The surface that the binder covered lay across the helices and an adjoining strand of a type II toxin-antitoxin system RelE/ParE family toxin from Flavobacteriaceae. It combined aromatic and aliphatic side chains, which offer nonpolar packing, with acidic and basic ones, which offer hydrogen bonds and salt bridges. All structures and binding effects described here were predicted by computation, and none was measured.

Target sequence: MVEVVWRKLALKQLNEAYTFIKKDSLPAAEKVRDEIFDKAEALKLNPEIYPIDKYRKDNDGSVRAFEVYHYRIAYQITKSQIRILIVRHSKREPFKY

Starting sequence of the 89-residue minibinder: DEEISLSEAAREFAERLARRTGRSVESASEADYAALVSSQPEDVIRDVLAELKPSVPAFAFYSFLRRIKRKSGVDIDPDAVVDAVFDAE

Predicted starting complex, target first:
């Protein structure tokens, strides 16, 4: 069974996204936050459902990403874990990492 | 320290709640967690969150408590509870 773990950086970035959206709409911020958590947990069932992340430097195929609203969530698949790496606004994603 | 298992954080939270009522967490099922949370006063929930605050960011607890509320219908406001703990300091 695979375990989902979050880098503290990714959780901090999610909180920043939530806080930004909340300025316009608390219900929208809650919806985006909850959908991101729900989609990350669901990766246990199908880790390879989303495409390989083209912005990850030297990606050996283990780092994939999905989008919720305007945010890109990158994660790494290992033998025992799904590691949530970053949460970033997708319009800023031409930067490689 | 750099990574957090949300399932482990939820289990530690549930175990601390259970100890305050003399109960034990028999399984890692959502039904057991929901029953436990729904049986607690909000101030007890806040006290346990405060004990875990140094090791688990607020955002992890929002998702956990929201899921419990959705599944069980327990009368809590997860955002208000977590904010009260993390903003009081």
């Amino acid at each position: 069974m695979v375990e989902v773990v979050w880098r503290k950086l990714a959780l901090k970035q999610l909180n920043e996204a939530y806080t930004f959206i909340k300025k316009d709409s608390l219900p929208a911020a809650e919806k985006v936050r909850d959908e991101i958590f729900d989609k990350a947990e669901a990766l246990k069932l199908n880790p390879e459902i989303y495409p390989i992340d083209k912005y990850r430097k030297d990606n050996d195929g283990s780092v994939r990403a999905f989008e919720v609203y305007h945010y890109r969530i990158a994660y790494q698949i290992t033998k025992s874990q799904i590691r949530i790496l970053i949460v970033r606004h997708s319009k800023r994603e031409p930067f490689k990492y | 320290d750099e990574e957090i298992s949300l399932s482990e954080a939820a289990r530690e939270f549930a175990e601390r709640l259970a100890r305050r009522t003399g109960r034990s967490v028999e399984s890692a099922s959502e039904a057991d967690y929901a029953a436990l949370v729904s049986s607690q006063p909000e101030d007890v929930i806040r006290d346990v969150l405060a004990e875990l605050k140094p090791s688990v960011p607020a955002f992890a607890f929002y998702s956990f408590l929201r899921r419990i509320k959705r599944k069980s219908g327990v009368d809590i406001d997860p955002d208000a509870v977590v904010d009260a703990v993390f903003d009081a300091e």

Each mutant was built on the best design so far, called the template, and compared with it. The starting design, which could not be placed on the target with confidence, was the first template.

## Mutant 1: Asp1 and Ala14

With methionine in place of the binder's Asp1 and leucine in place of its Ala14, predicted binding to the target was worse. One substitution removed a charge from the amino terminus, and the other added bulk to the first helix. Neither design had a dependable pose, and the two effects could not be separated. Both substitutions were discarded.

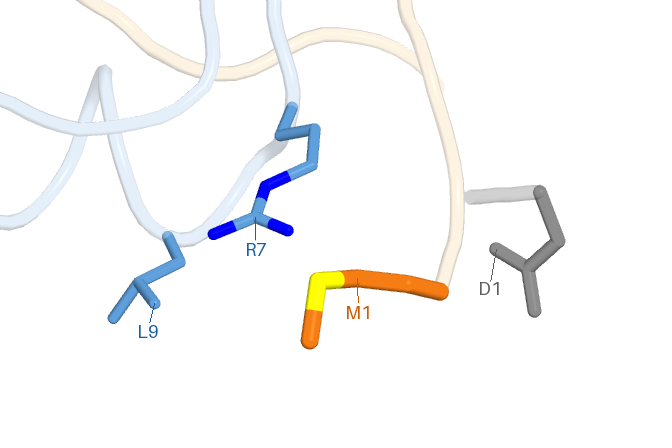
Methionine (orange) in place of Asp1 (gray), with the old binder laid onto the new pose and the target's Arg7 and Leu9 in blue. Throughout, dashed lines are the polar contacts of just the one model drawn; the text follows the consensus of the predictions, so the two can differ.

## Mutant 2: Pro57

It seemed that leucine in place of the binder's Pro57 left the computed affinity lower. Proline restricts the backbone, so its removal may have loosened the loop leading into the fourth helix, although no reliable contacts were available to support this. Proline was retained.

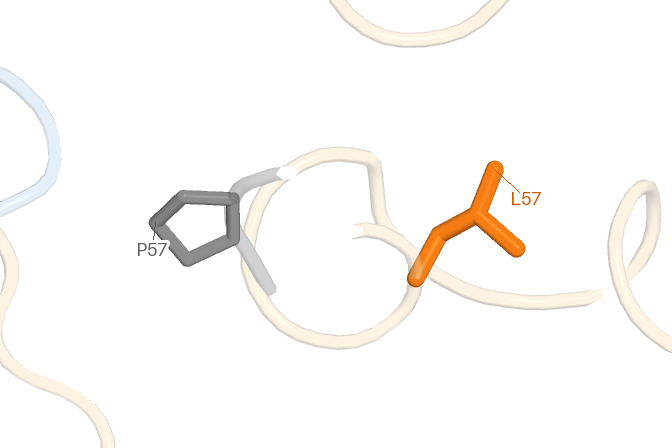
Leucine in place of Pro57, with the old binder laid onto the new pose and no target residue near enough to draw.

## Mutant 3: Leu6 and Pro57

Proline in place of Leu6, together with aspartate in place of Pro57, made the design a weaker binder in the prediction. The binder's first helix received a residue that lacks an amide hydrogen, while its loop exchanged a rigid ring for a charge. Either could have been responsible, and the pose remained uncertain. Neither was kept.

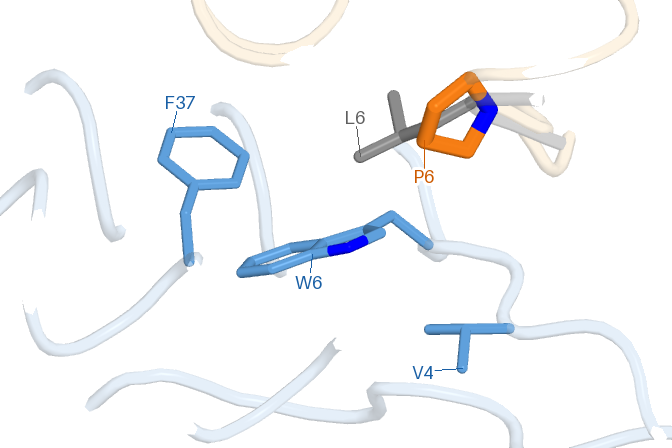
Proline in place of Leu6, shown with the target's Val4, Trp6 and Phe37.

## Mutant 4: Tyr62

When histidine was introduced in place of the binder's Tyr62, modelled binding held about steady. This put a smaller, more polar ring on the fourth helix. With both poses unresolved, the result said little about what the position required, and tyrosine stayed.

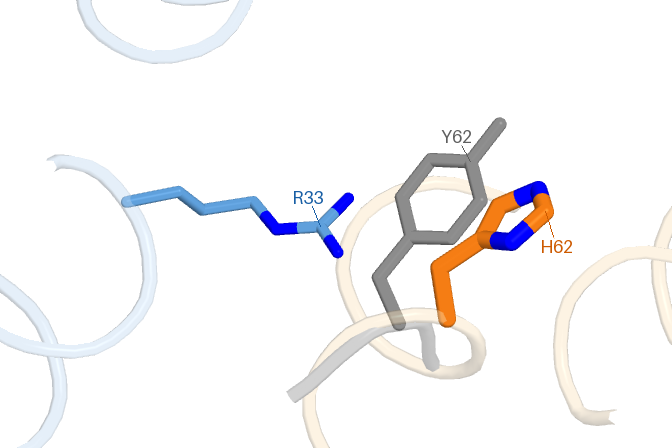
Histidine in place of Tyr62, shown with the target's Arg33.

## Mutant 5: Leu6

With tyrosine in place of the binder's Leu6, binding was predicted to be worse. A large ring with a hydroxyl group may have suited this site on the first helix less well than a flexible aliphatic chain, but there were no trustworthy contacts to compare. The template kept its leucine.

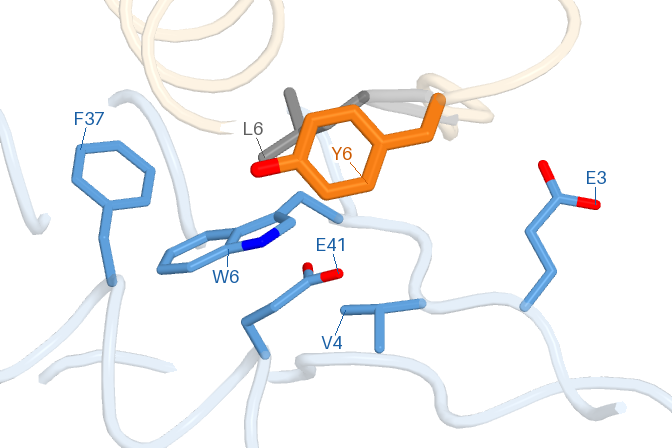
Tyrosine in place of Leu6, shown with the target's Glu3, Val4, Trp6, Phe37 and Glu41.

## Mutant 6: Asp79

Phenylalanine in place of the binder's Asp79 appeared to lower the predicted affinity. A short acidic side chain on the fifth helix became a large nonpolar one, unable to form conventional hydrogen bonds. No convincing pose emerged to account for the loss, and the mutant was set aside.

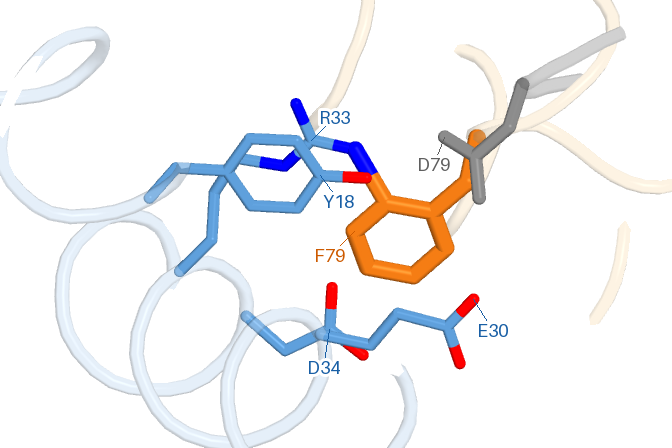
Phenylalanine in place of Asp79, shown with the target's Tyr18, Glu30, Arg33 and Asp34.

## Mutant 7: Pro57

Tyrosine in place of the binder's Pro57 left the design a weaker binder by computation, again without a reliable pose. Aliphatic and aromatic replacements had now both fared poorly, as had aspartate within a double mutant. This suggested that the loop benefited from the shape or rigidity of proline, which was retained.

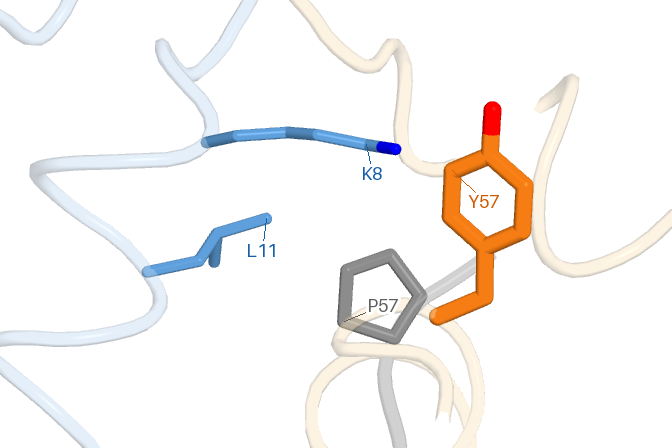
Tyrosine in place of Pro57, shown with the target's Lys8 and Leu11.

## Mutant 8: Ser5

When glycine was put in place of the binder's Ser5, expected binding was essentially steady. The loop just before the first helix lost a hydroxyl group and gained freedom of movement. Neither design could be positioned with assurance, and serine remained in the template.

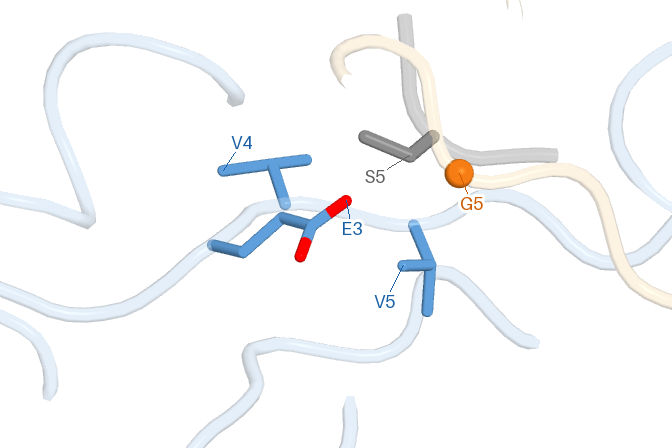
Glycine in place of Ser5, shown with the target's Glu3, Val4 and Val5.

## Mutant 9: Asp79

With isoleucine in place of the binder's Asp79, computed binding was worse. The pose was still undetermined, so contacts offered no explanation. As with phenylalanine, exchanging the charge for a purely nonpolar side chain had not helped, and the substitution was dropped.

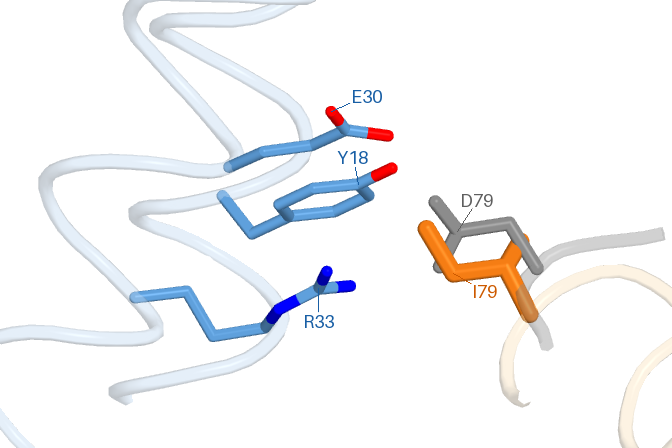
Isoleucine in place of Asp79, shown with the target's Tyr18, Glu30 and Arg33.

## Mutant 10: Ala60 and Asp79

It seemed that methionine in place of Ala60, combined with threonine in place of Asp79, left the predicted affinity far higher. For the first time the binder had a well-defined pose. Its Met60, on the fourth helix, packed against the target's Trp6 and Leu11. Its Thr79 lay against the target's Glu30 and formed hydrogen bonds with both Glu30 and Arg33.

Methionine plausibly reached a nonpolar patch that alanine was too short to fill. Threonine offered a hydroxyl that can both donate and accept hydrogen bonds, which phenylalanine and isoleucine lacked, without the charge by which aspartate might repel Glu30. Neither substitution was tested alone, so the credit belonged to the pair. This mutant became the template.

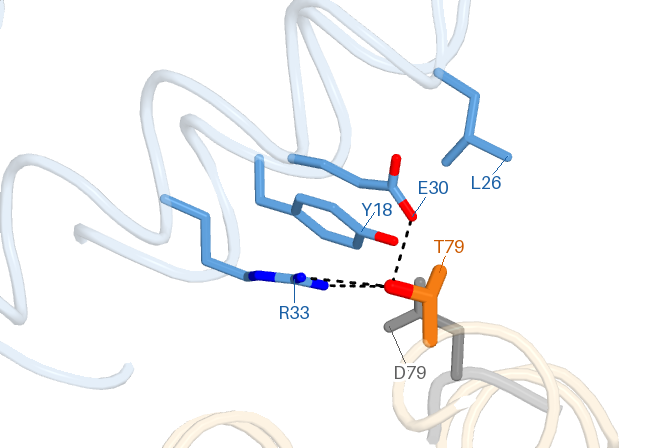
Threonine in place of Asp79, shown with the target's Tyr18, Leu26, Glu30 and Arg33.

## Mutant 11: Arg66 and Asp87

Histidine in place of Arg66 and tryptophan in place of Asp87 made the design a far weaker binder in the model. In the template, Arg66 on the fourth helix had packed against the target's Asp34 and formed salt bridges with Asp34 and Asp38. The binder's Asp87, on the fifth helix, had paired with the target's Lys22.

The mutant no longer had a dependable pose. Histidine is shorter than arginine and mostly neutral, and tryptophan is bulky and uncharged, so the loss of charge pairing was a likely cause, though the share of each site was unknown. Both original residues were kept.

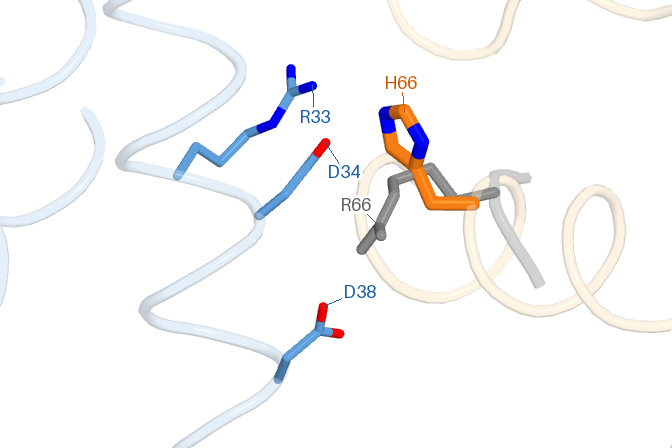
Histidine in place of Arg66, shown with the target's Arg33, Asp34 and Asp38.

## Mutant 12: Glu3

When leucine was introduced in place of the binder's Glu3, predicted binding stayed about level. The glutamate, in the amino-terminal loop, had rested against the target's Trp6 and Arg7 and formed a salt bridge with Arg83. Leucine packed against the target's Val5 and Arg7 instead, and a backbone hydrogen bond between the binder's Asp1 and the target's Lys8 disappeared. Either the new packing offset these losses or the lost bonds had contributed little. The template was unchanged.

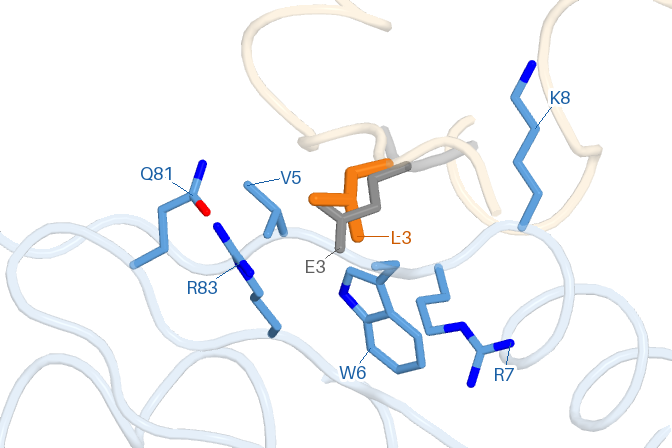
Leucine in place of the binder's Glu3, shown with the target's Val5, Trp6, Arg7, Lys8, Gln81 and Arg83.

## Mutant 13: Ser55

With tyrosine in place of the binder's Ser55, modelled binding to the target was better. Both residues, in the loop before the fourth helix, made the same backbone hydrogen bond to the target's Lys8, so the contacts did not explain the gain. The ring may have steadied the binder's own loop. Tyr55 was carried forward.

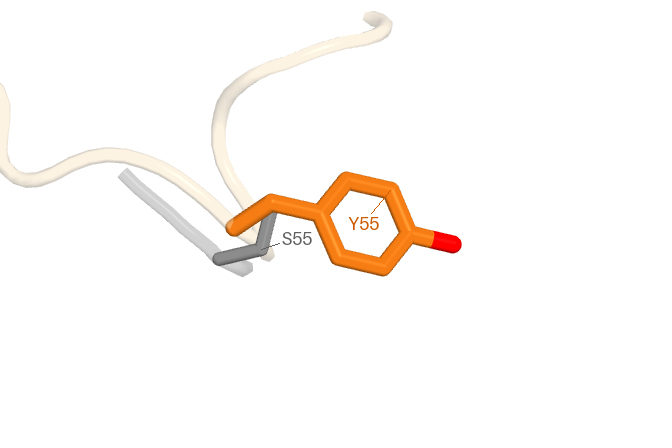
Tyrosine in place of Ser55, with no target residue near enough to draw.

## Mutant 14: Phe59

Glutamine in place of the binder's Phe59 appeared to leave the computed affinity far higher. From the fourth helix, phenylalanine had touched the target's Leu14, Asn15, Tyr18, Arg33 and Phe37. Glutamine gave up the two aromatic partners, kept the others, reached Leu11 and formed a hydrogen bond with Asn15.

The site was partly polar, and probably suited a slender side chain that could lay its methylene groups against the leucines while its amide met the asparagine. Glutamine entered the template.

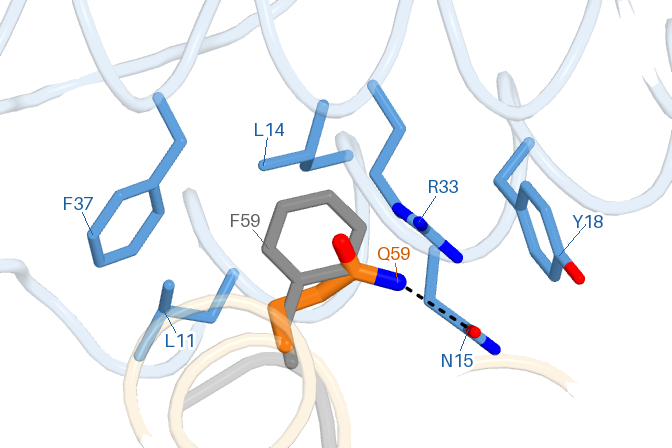
Glutamine in place of Phe59, shown with the target's Leu11, Leu14, Asn15, Tyr18, Arg33 and Phe37.

## Mutant 15: Tyr55

Phenylalanine in place of the binder's Tyr55 left the design about as good a binder in the prediction. The backbone hydrogen bond to the target's Lys8 persisted, and the binder's Leu6 picked up a contact with the target's Glu41. The hydroxyl thus seemed dispensable, which pointed to the ring as the source of the earlier gain over serine. Tyrosine stayed.

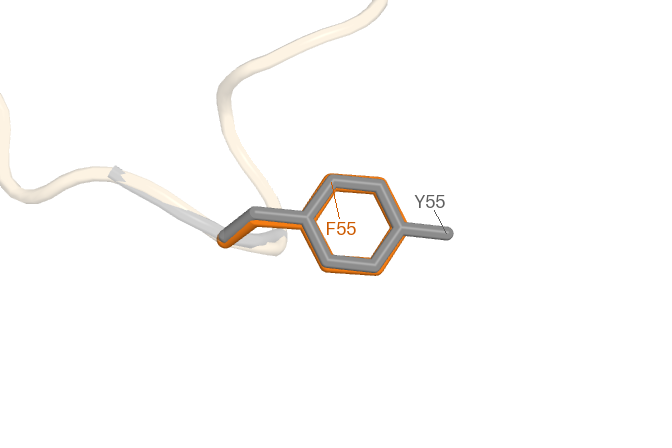
Phenylalanine in place of Tyr55, with no target residue close enough to appear.

## Mutant 16: Asp83

When glutamate was put in place of the binder's Asp83, the model indicated looser binding. This fifth-helix residue kept its hydrogen bond to the target's Tyr18 and its salt bridge with Lys22, but no longer packed against Tyr18.

Elsewhere, the binder's Tyr62 left the target's Tyr18 and gained hydrogen bonds to Arg33 and Asp34, while the binder's Ser5 gained contact with the target's Val5. The binder's Leu6 and Gln59 lost their packing against the target's Phe37 and Leu11, respectively. One extra methylene group had apparently shifted the interface at the expense of close packing. Aspartate was retained.

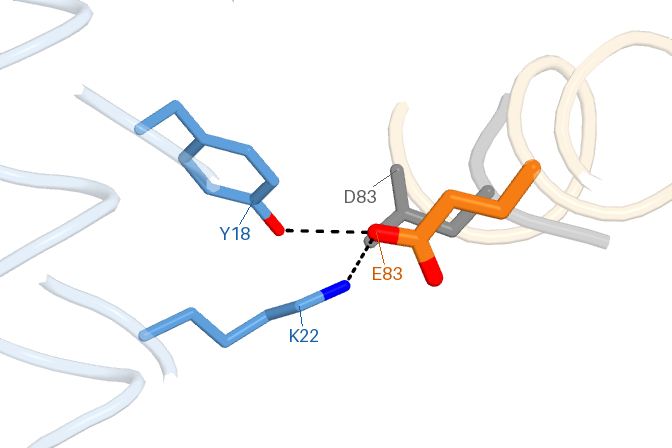
Glutamate in place of Asp83, shown with the target's Tyr18 and Lys22.

## Mutant 17: Leu6

With valine in place of the binder's Leu6, predicted binding was worse. Leucine had packed against the target's Phe37, whereas the shorter valine made no consistent contact. The binder's Gln59 and Asp83 also lost packing against the target's Leu11 and Tyr18, respectively, and a new salt bridge from the binder's Arg67 to the target's Glu41 evidently did not compensate. Since the larger tyrosine had also fared poorly in the starting design, the site probably favored leucine's particular size and shape. Leucine was kept.

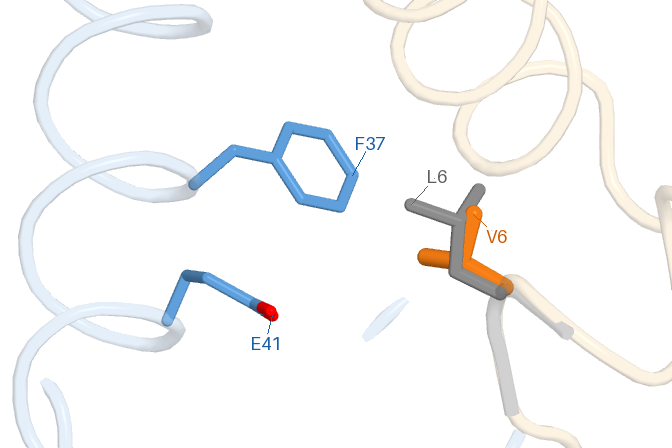
Valine in place of Leu6, shown with the target's Phe37 and Glu41.

## The design and its target

The best design overall was mutant 14, which carried Tyr55, Gln59, Met60 and Thr79. It had a confidently modelled interface and was predicted to bind far better than the starting design.

Its sequence: DEEISLSEAAREFAERLARRTGRSVESASEADYAALVSSQPEDVIRDVLAELKPYVPAQMFYSFLRRIKRKSGVDIDPTAVVDAVFDAE

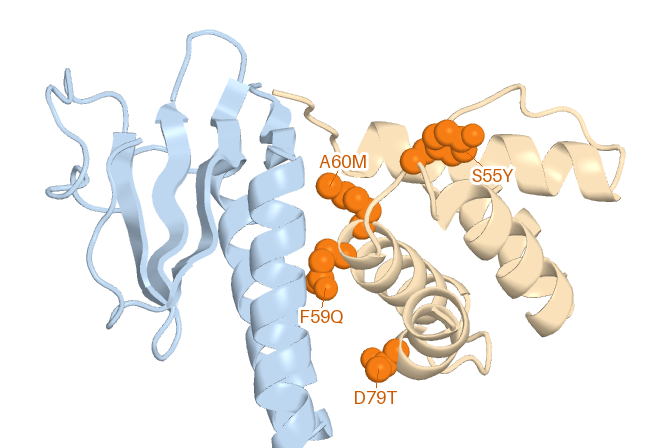
The whole final complex, with the target in pale blue, the binder in pale orange and the side chains that differ from the start as orange spheres.

The predictions favored a nonpolar center in which the binder's Met60 covered the target's Trp6, Leu11 and Phe37, with leucine at binder position 6 also reaching Phe37 and proline at 57 resting against Lys8 and Leu11. Beside this center, position 59 was better served by an amide that could bond to the target's Asn15 than by a phenyl ring. An aromatic residue was preferred to serine at 55, possibly for the sake of the binder's own loop.

Around the center, the favored design matched the target's polar groups. The binder's Arg66 faced Asp34 and Asp38, its Asp83 and Asp87 faced Lys22, and its small, neutral Thr79, adopted together with Met60, bridged Glu30 and Arg33. The amino-terminal loop added backbone hydrogen bonds to the target's Trp6 and Lys8, and tolerated either glutamate or leucine at binder position 3.

The predictions argued against replacing the binder's Pro57, shortening or enlarging Leu6, putting a purely nonpolar residue at 79, lengthening Asp83, or removing the charges at 66 and 87 together.